The target was a STAS domain-containing protein from an unclassified Marinomonas, and the sequence used may represent a single domain of it. The site was a mostly helical surface, with hydrophobic side chains among polar and charged ones. The binder was a 113-residue nanobody, numbered sequentially along its chain rather than by an antibody scheme.

Target sequence: MMVLAEQERMICVKGDYTPTDLMGFHAQLDQCLAGLSKPKDLDLTHLQGSDSGLITLLLSFQRHANENQWQVKLINASDGIKGLIELSQLNEFFTLVEEDKPSLSSSL

Starting nanobody: DVQLVESGGGLVQPGGSLRLSCAASESTISPYIMAWYRQGPGEQRELVAVIGKKGGIFYADSVKGRFTISRDNAKNMVYLLMSNLRPEDTAVYYCNRFGRKPWGQGTQVTVSS

The two are predicted to dock like this:
């Protein structure tokens, strides 16, 4: 089950991707995004999975940022997610970064 | 600013094909990621396909293998070739620059026997 946690500088996605959870989680993410008044990065450090359904979620996140003219990052995408992005040649859509303490990286 | 006009929709039988077109008129599409979305009756608008500036392509699972997105930067056109259409593909289809808020009127696709 995927869980979303909004923090000051990040939206954190945690847990295991399952296809049955995707529709509900996508709606939850979209609702969270609609409520933002400032840019937040997407923290993927604790997300497991590498399915095309996850790419749809990442595109929704990135589209929302682009609609607001916000510069945002995908933090600590798994090797599976990075591989899927590379295989589909979607690197130009995203800014992928690696961080040691992505949640609260500007605070401990 | 890019003005985008969708066309090519219509009524088709299940299993049929349509080619949607998206014409840009005010500026070039070449520096932009382009996308097709759709909105069915009573549904939210959903991503169908995206095409990057360098040819990266992603399809929603519901259309993968049946739809083909392409672009012609010289003609300022984006296309969606839809094959093996199903009733659940019935929707208004929208072309847009990825992440741009203004939506066009769209083009209606209706798949019915």
């Amino acid at each position: 089950m995927m869980v979303l946690a909004e923090q000051e500088r990040m939206i954190c996605v945690k847990g295991d991707y399952t296809p049955t959870d995707l529709m509900g989680f996508h709606a939850q993410l979209d609702q969270c995004l609609a409520g933002l008044s400032k840019p937040k990065d997407l923290d993927l450090t604790h997300l497991q999975g590498s399915d095309s359904g996850l790419i749809t979620l990442l595109l929704s996140f990135q589209r929302h940022a682009n609609e607001n003219q916000w510069q945002v990052k995908l933090i600590n995408a798994s090797d599976g997610i990075k591989g899927l992005i590379e295989l589909s040649q979607l690197n130009e859509f995203f800014t992928l970064v690696e961080e040691d303490k992505p949640s609260l990286s500007s605070s401990l | 600013d890019v003005q985008l006009v969708e066309s090519g929709g219509g009524l088709v039988q299940p299993g049929g094909s349509l080619r949607l077109s998206c014409a840009a008129s005010e500026s070039t599409i070449s520096p932009y990621i382009m996308a097709w979305y759709r909105q069915g009756p009573g549904e939210q608008r959903e991503l169908v396909a995206v095409i990057g500036k360098k040819g990266g392509i992603f399809y929603a699972d519901s259309v993968k293998g049946r739809f083909t997105i392409s672009r012609d930067n010289a003609k300022n056109m984006v296309y969606l070739l839809m094959s093996n259409l199903r009733p659940e593909d019935t929707a208004v289809y929208y072309c847009n620059r990825f992440g741009r808020k203004p939506w066009g009127q769209g083009t209606q696709v209706t798949v019915s026997s």

All structures were computed, and the effect of each edit was inferred from the modelled interface, not measured. Each design was made from, and compared with, the best so far (the incumbent).

Gly56His, in CDR2, gave a far poorer predicted binder. The glycine had lain at the edge of contact with target Ser88, Gln89, Leu90 and Glu92, and with histidine the model could not place the nanobody reliably. There may have been no room for a ring so close to the target.

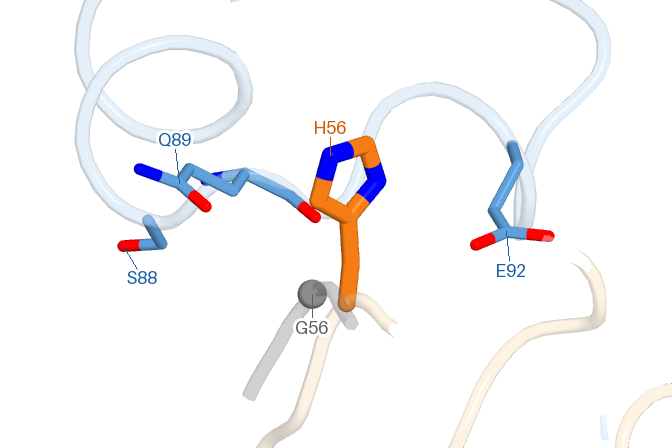
Gly56His beside target Ser88, Gln89 and Glu92, with the old side chain gray, the new one orange and target residues blue. In every panel, a dashed line is a polar contact in that particular model; some don't hold up in repeat predictions, and the text doesn't count them.

With Ile33Leu, in CDR1, the nanobody was predicted to bind better. Isoleucine had rested against target Phe93; leucine kept that contact and also reached Glu92. Branching farther from the backbone probably let an equally sized hydrophobic group cover more of this surface. This design became the incumbent.

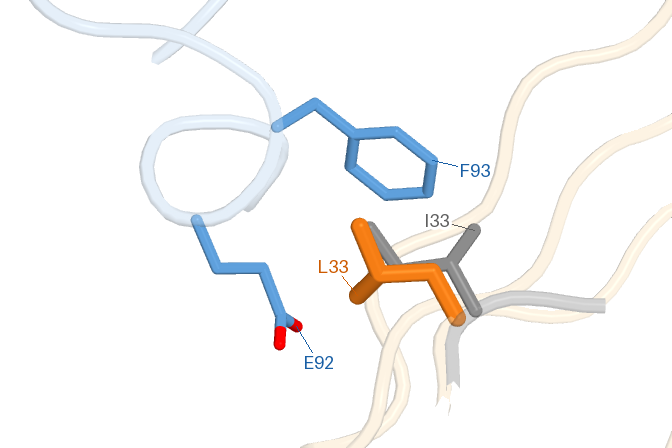
Ile33Leu with target Glu92 and Phe93.

Phe58Tyr, in CDR2, made binding much less likely, by the model. The phenylalanine had nestled among target Ser52, Ile55, Thr56, Leu59 and Leu90, whereas the tyrosine variant had no dependable placement. The added hydroxyl may have made the side chain too long for this pocket.

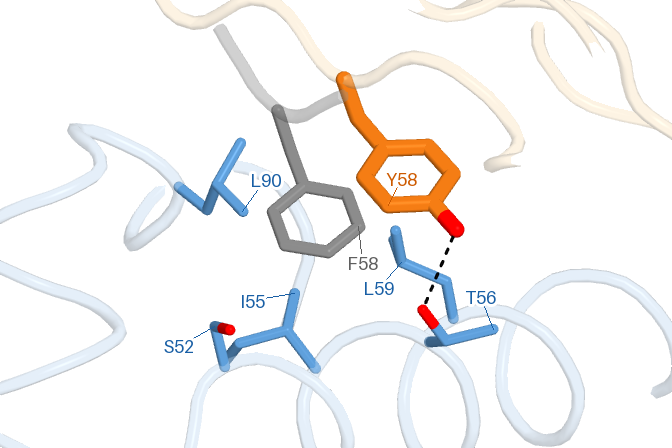
Phe58Tyr with target Ser52, Ile55, Thr56, Leu59 and Leu90.

The Gly52Lys design, altered in CDR2, was predicted to bind far worse. The glycine had only grazed target Glu92 and Phe93. Lysine might in principle have paired with the glutamate, but no credible complex emerged, suggesting that space mattered more here than charge.

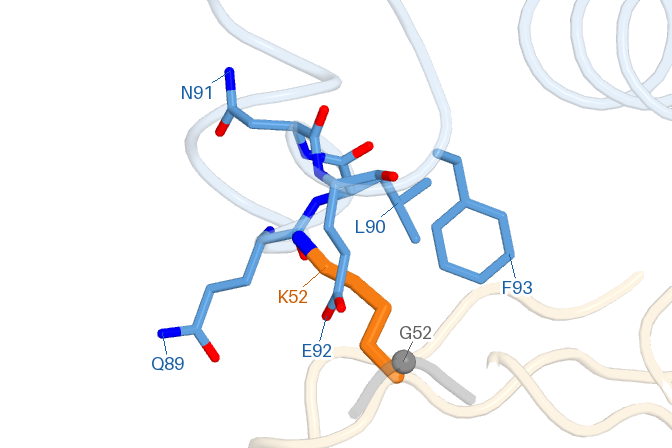
Gly52Lys laid onto the earlier design's pose, with target Gln89, Leu90, Asn91, Glu92 and Phe93.

Phe58His produced a better predicted binder. Histidine retained phenylalanine's contacts with target Ser52, Ile55, Leu59 and Leu90, and turned the packing against Thr56 into a hydrogen bond. Taken with the tyrosine result, this suggested that the pocket accepted polarity within a compact ring but not at the tip of a longer one. The edit joined Leu33 in the incumbent.

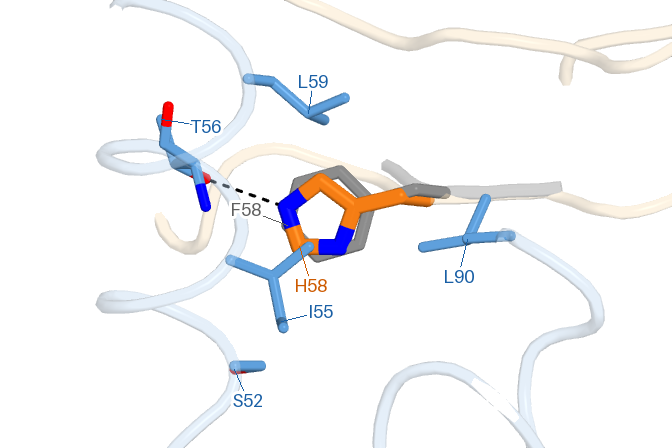
Phe58His with target Ser52, Ile55, Thr56, Leu59 and Leu90.

After Val50Trp, in CDR2, the model rated binding as far less likely. Valine had sat against target Leu59 and Phe93. The nanobody now adopted a different pose, with the tryptophan against target Lys82, probably because the indole could not fit the original hydrophobic patch.

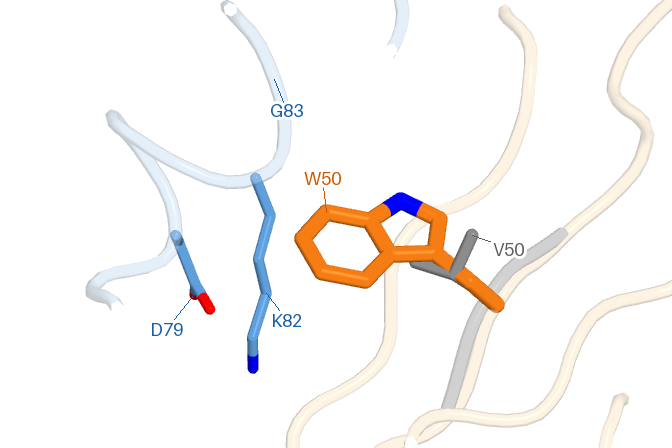
Val50Trp with the old binder laid onto the new pose, beside target Asp79, Lys82 and Gly83.

Tyr59Asn, in CDR2, yielded a poorer predicted binder. Tyrosine had only brushed target Thr56, and asparagine made no consistent contact. CDR3 changed too: Phe98 gained a backbone hydrogen bond to target Asn66 and Arg100 settled against the same residue, while Gly99 lost its backbone pairing with target Glu67. The tyrosine ring may have supported the binding geometry indirectly.

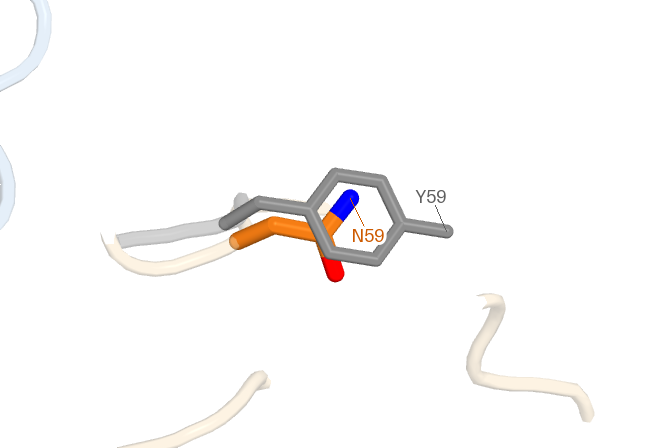
Tyr59Asn, with no target residue near enough to be drawn.

The design carrying Arg100Tyr, in CDR3, was more likely to bind, by the model. Arginine had made only glancing contact with target Glu67. The tyrosine hydrogen-bonded through its backbone to target Arg63, and binder Asn96 gained a hydrogen bond to that arginine as well. The benefit thus appeared to lie in how the loop sat, perhaps helped by removing a positive charge near Arg63. Tyr100 was carried forward with Leu33 and His58.

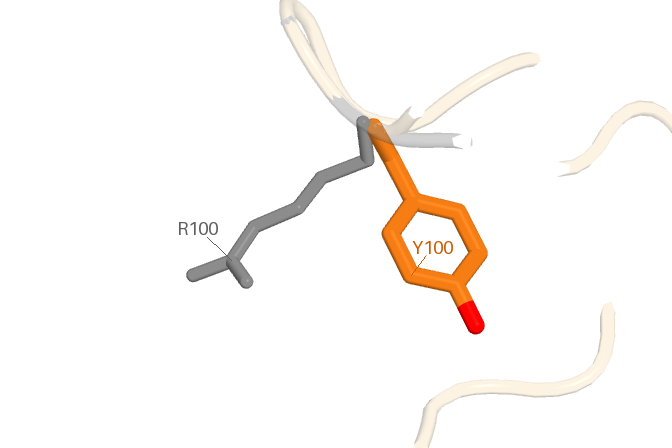
Arg100Tyr, with no target residue within drawing range.

Tyr59Phe left predicted binding about the same, and the incumbent was kept. Phenylalanine skimmed target Thr56 just as tyrosine had. Together with the asparagine variant, this implied that the ring was useful and the hydroxyl dispensable.

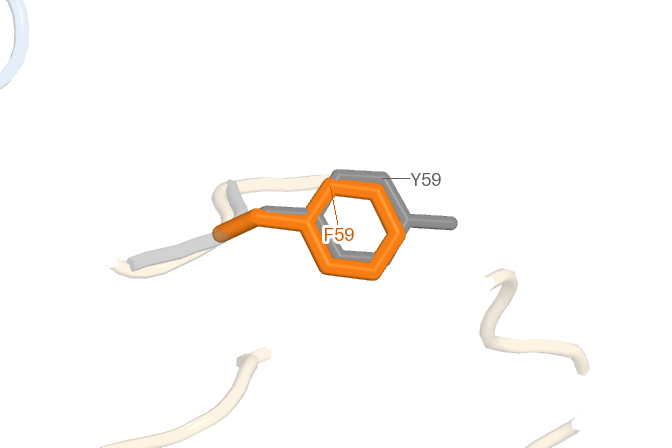
Tyr59Phe, with no target residue close enough to show.

With Asn96Asp, in CDR3, the nanobody was predicted to bind about as well as before. The hydrogen bond to target Arg63 became a salt bridge, and binder Phe98 and Tyr100 gained hydrogen bonds to target Asn66, against which Tyr100 also lay. However, binder Tyr37 and the Tyr100 backbone lost their hydrogen bonds to Arg63, and Gly99 lost its pairing with target Glu67. Gains and losses apparently cancelled, and the edit was not retained.

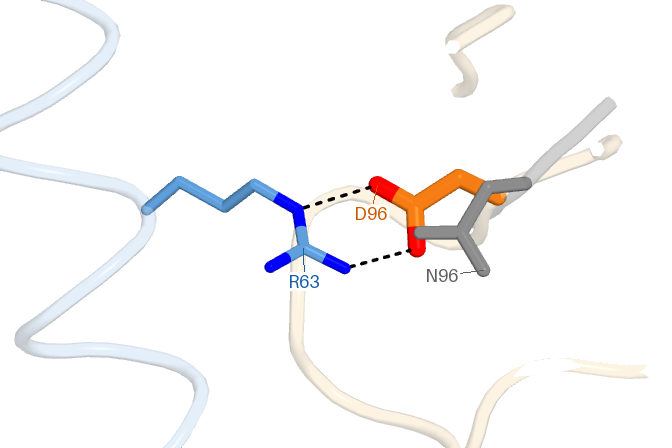
Asn96Asp with target Arg63.

Gly52Asn resulted in a much poorer predicted binder. Where glycine had lightly met target Glu92 and Phe93, asparagine left the model without a trustworthy arrangement of the chains. Since this side chain is shorter than lysine and neutral, neither length nor charge alone seemed to be the obstacle.

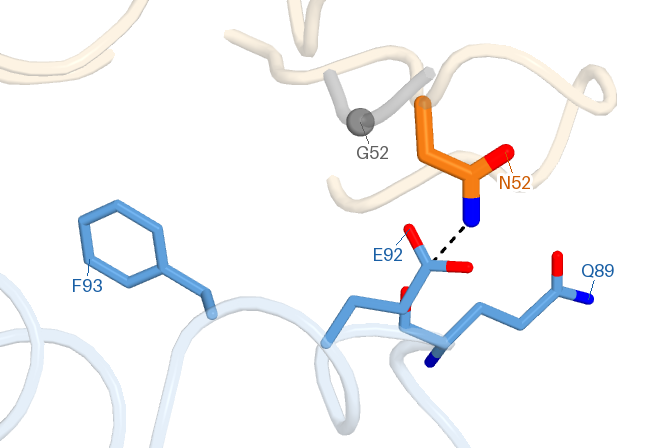
Gly52Asn with target Gln89, Glu92 and Phe93.

The Lys54Trp design, altered in CDR2, was predicted to bind worse. The backbone hydrogen bond to target Glu92 survived, but the indole added no contact, and binder Asn96 lost its hydrogen bond to target Arg63. Removing a positive charge near the glutamate may also have contributed.

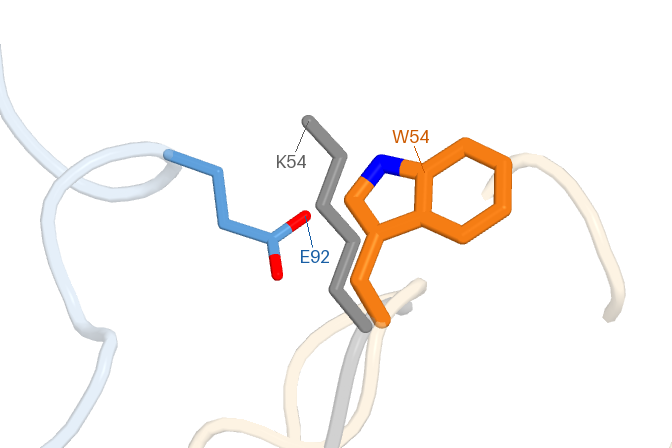
Lys54Trp with target Glu92.

By the model, Gly52Val was far less likely to bind. Glycine's marginal contact with target Glu92 and Phe93 again gave way to an uncertain placement. Charged, polar and hydrophobic replacements had now fared alike, suggesting that the position needed either the absence of a side chain or a backbone conformation that glycine adopts most easily.

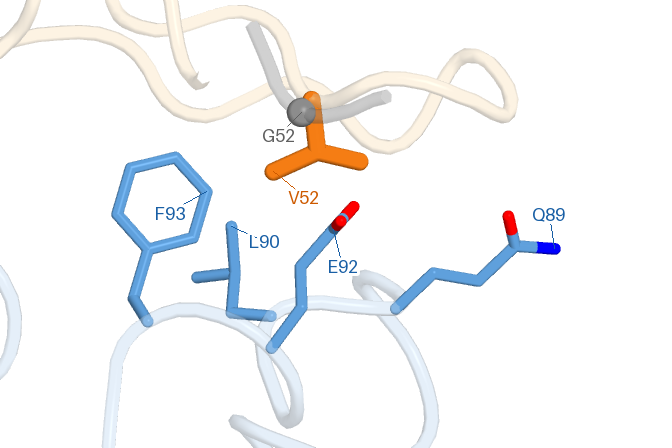
Gly52Val laid onto the earlier design's pose, with target Gln89, Leu90, Glu92 and Phe93.

Val50Ile gave a poorer predicted binder. Isoleucine touched target Leu59 and Phe93 just as valine had, so the contacts did not explain the difference. A tight fit would be consistent with both this loss and the larger one with tryptophan.

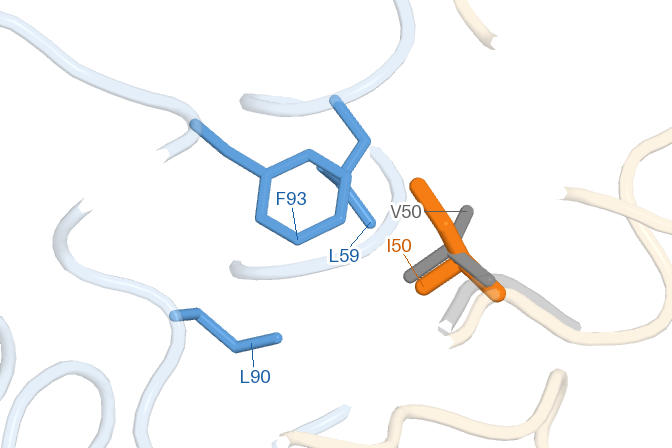
Val50Ile with target Leu59, Leu90 and Phe93.

With Gly55Thr, in CDR2, the nanobody was predicted to bind much worse. The glycine had scarcely reached target Gln89, yet the threonine variant could not be positioned with confidence. A β-branched residue may have distorted the turn that presented binder Lys53 and Lys54 to the target.

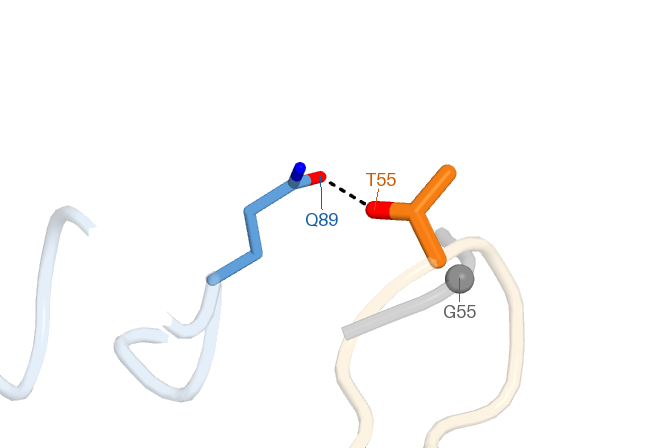
Gly55Thr with target Gln89.

Lys53His, in CDR2, made binding less likely, by the model. Lysine had lain along target Glu92 and hydrogen-bonded to it through the backbone. Histidine kept the backbone bond and replaced the packing with a further hydrogen bond, while binder Lys54 came to rest against the glutamate. These gains may not have compensated for the loss of lysine's positive charge and flexible chain.

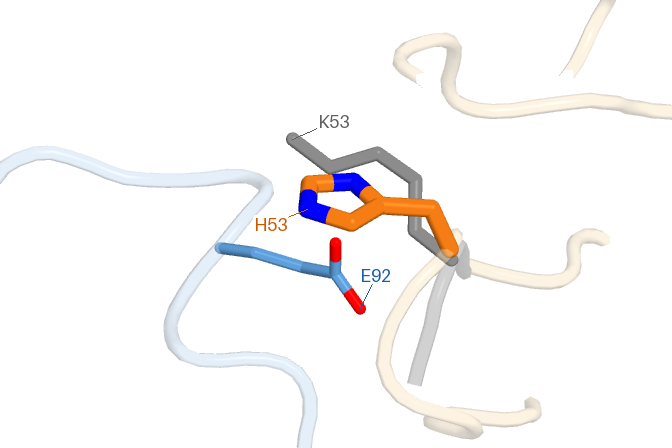
Lys53His with target Glu92.

The best design overall was Ile33Leu/Phe58His/Arg100Tyr. It was a far better predicted binder than the starting nanobody, and its interface was modelled with confidence.

Final nanobody: DVQLVESGGGLVQPGGSLRLSCAASESTISPYLMAWYRQGPGEQRELVAVIGKKGGIHYADSVKGRFTISRDNAKNMVYLLMSNLRPEDTAVYYCNRFGYKPWGQGTQVTVSS

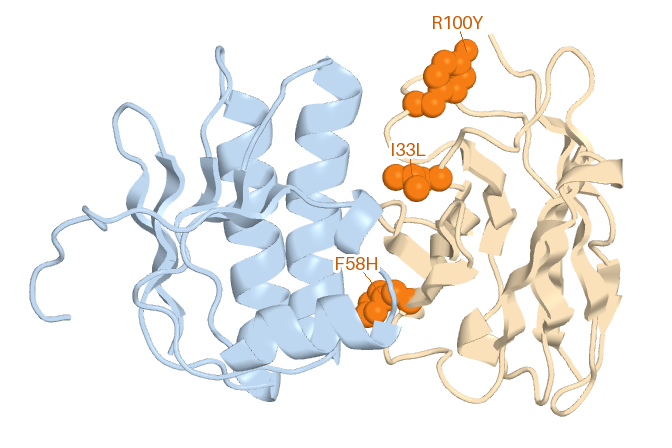
The whole final complex, with the target pale blue, the binder pale orange and the side chains that differ from the start as orange spheres.

The predictions favored close-fitting hydrophobic cover for target Leu59 and Phe93, supplied by binder Leu33, Leu47, Val50 and Phe98. Leucine was preferred to isoleucine at position 33, and valine to larger residues at 50. At binder position 58 they favored histidine, a compact ring that could lie against target Ile55, Leu59 and Leu90 while hydrogen-bonding to Thr56. An aromatic ring was preferred at binder position 59, despite little direct contact.

Around this core, the favored design engaged target Arg63 through hydrogen bonds from binder Tyr37, Asn96 and the Tyr100 backbone, with Trp103 alongside; a salt bridge from position 96 offered no net predicted gain. Binder backbone groups met target Glu92 (from Lys53 and Lys54), Ser88 (from Ile57) and Glu67 (from Gly99), and both lysines were preferred to the replacements tried. The predictions argued most strongly against tyrosine at binder position 58, tryptophan at 50, and replacing Gly52, Gly55 or Gly56, whose faint contacts did not mean there was space to fill.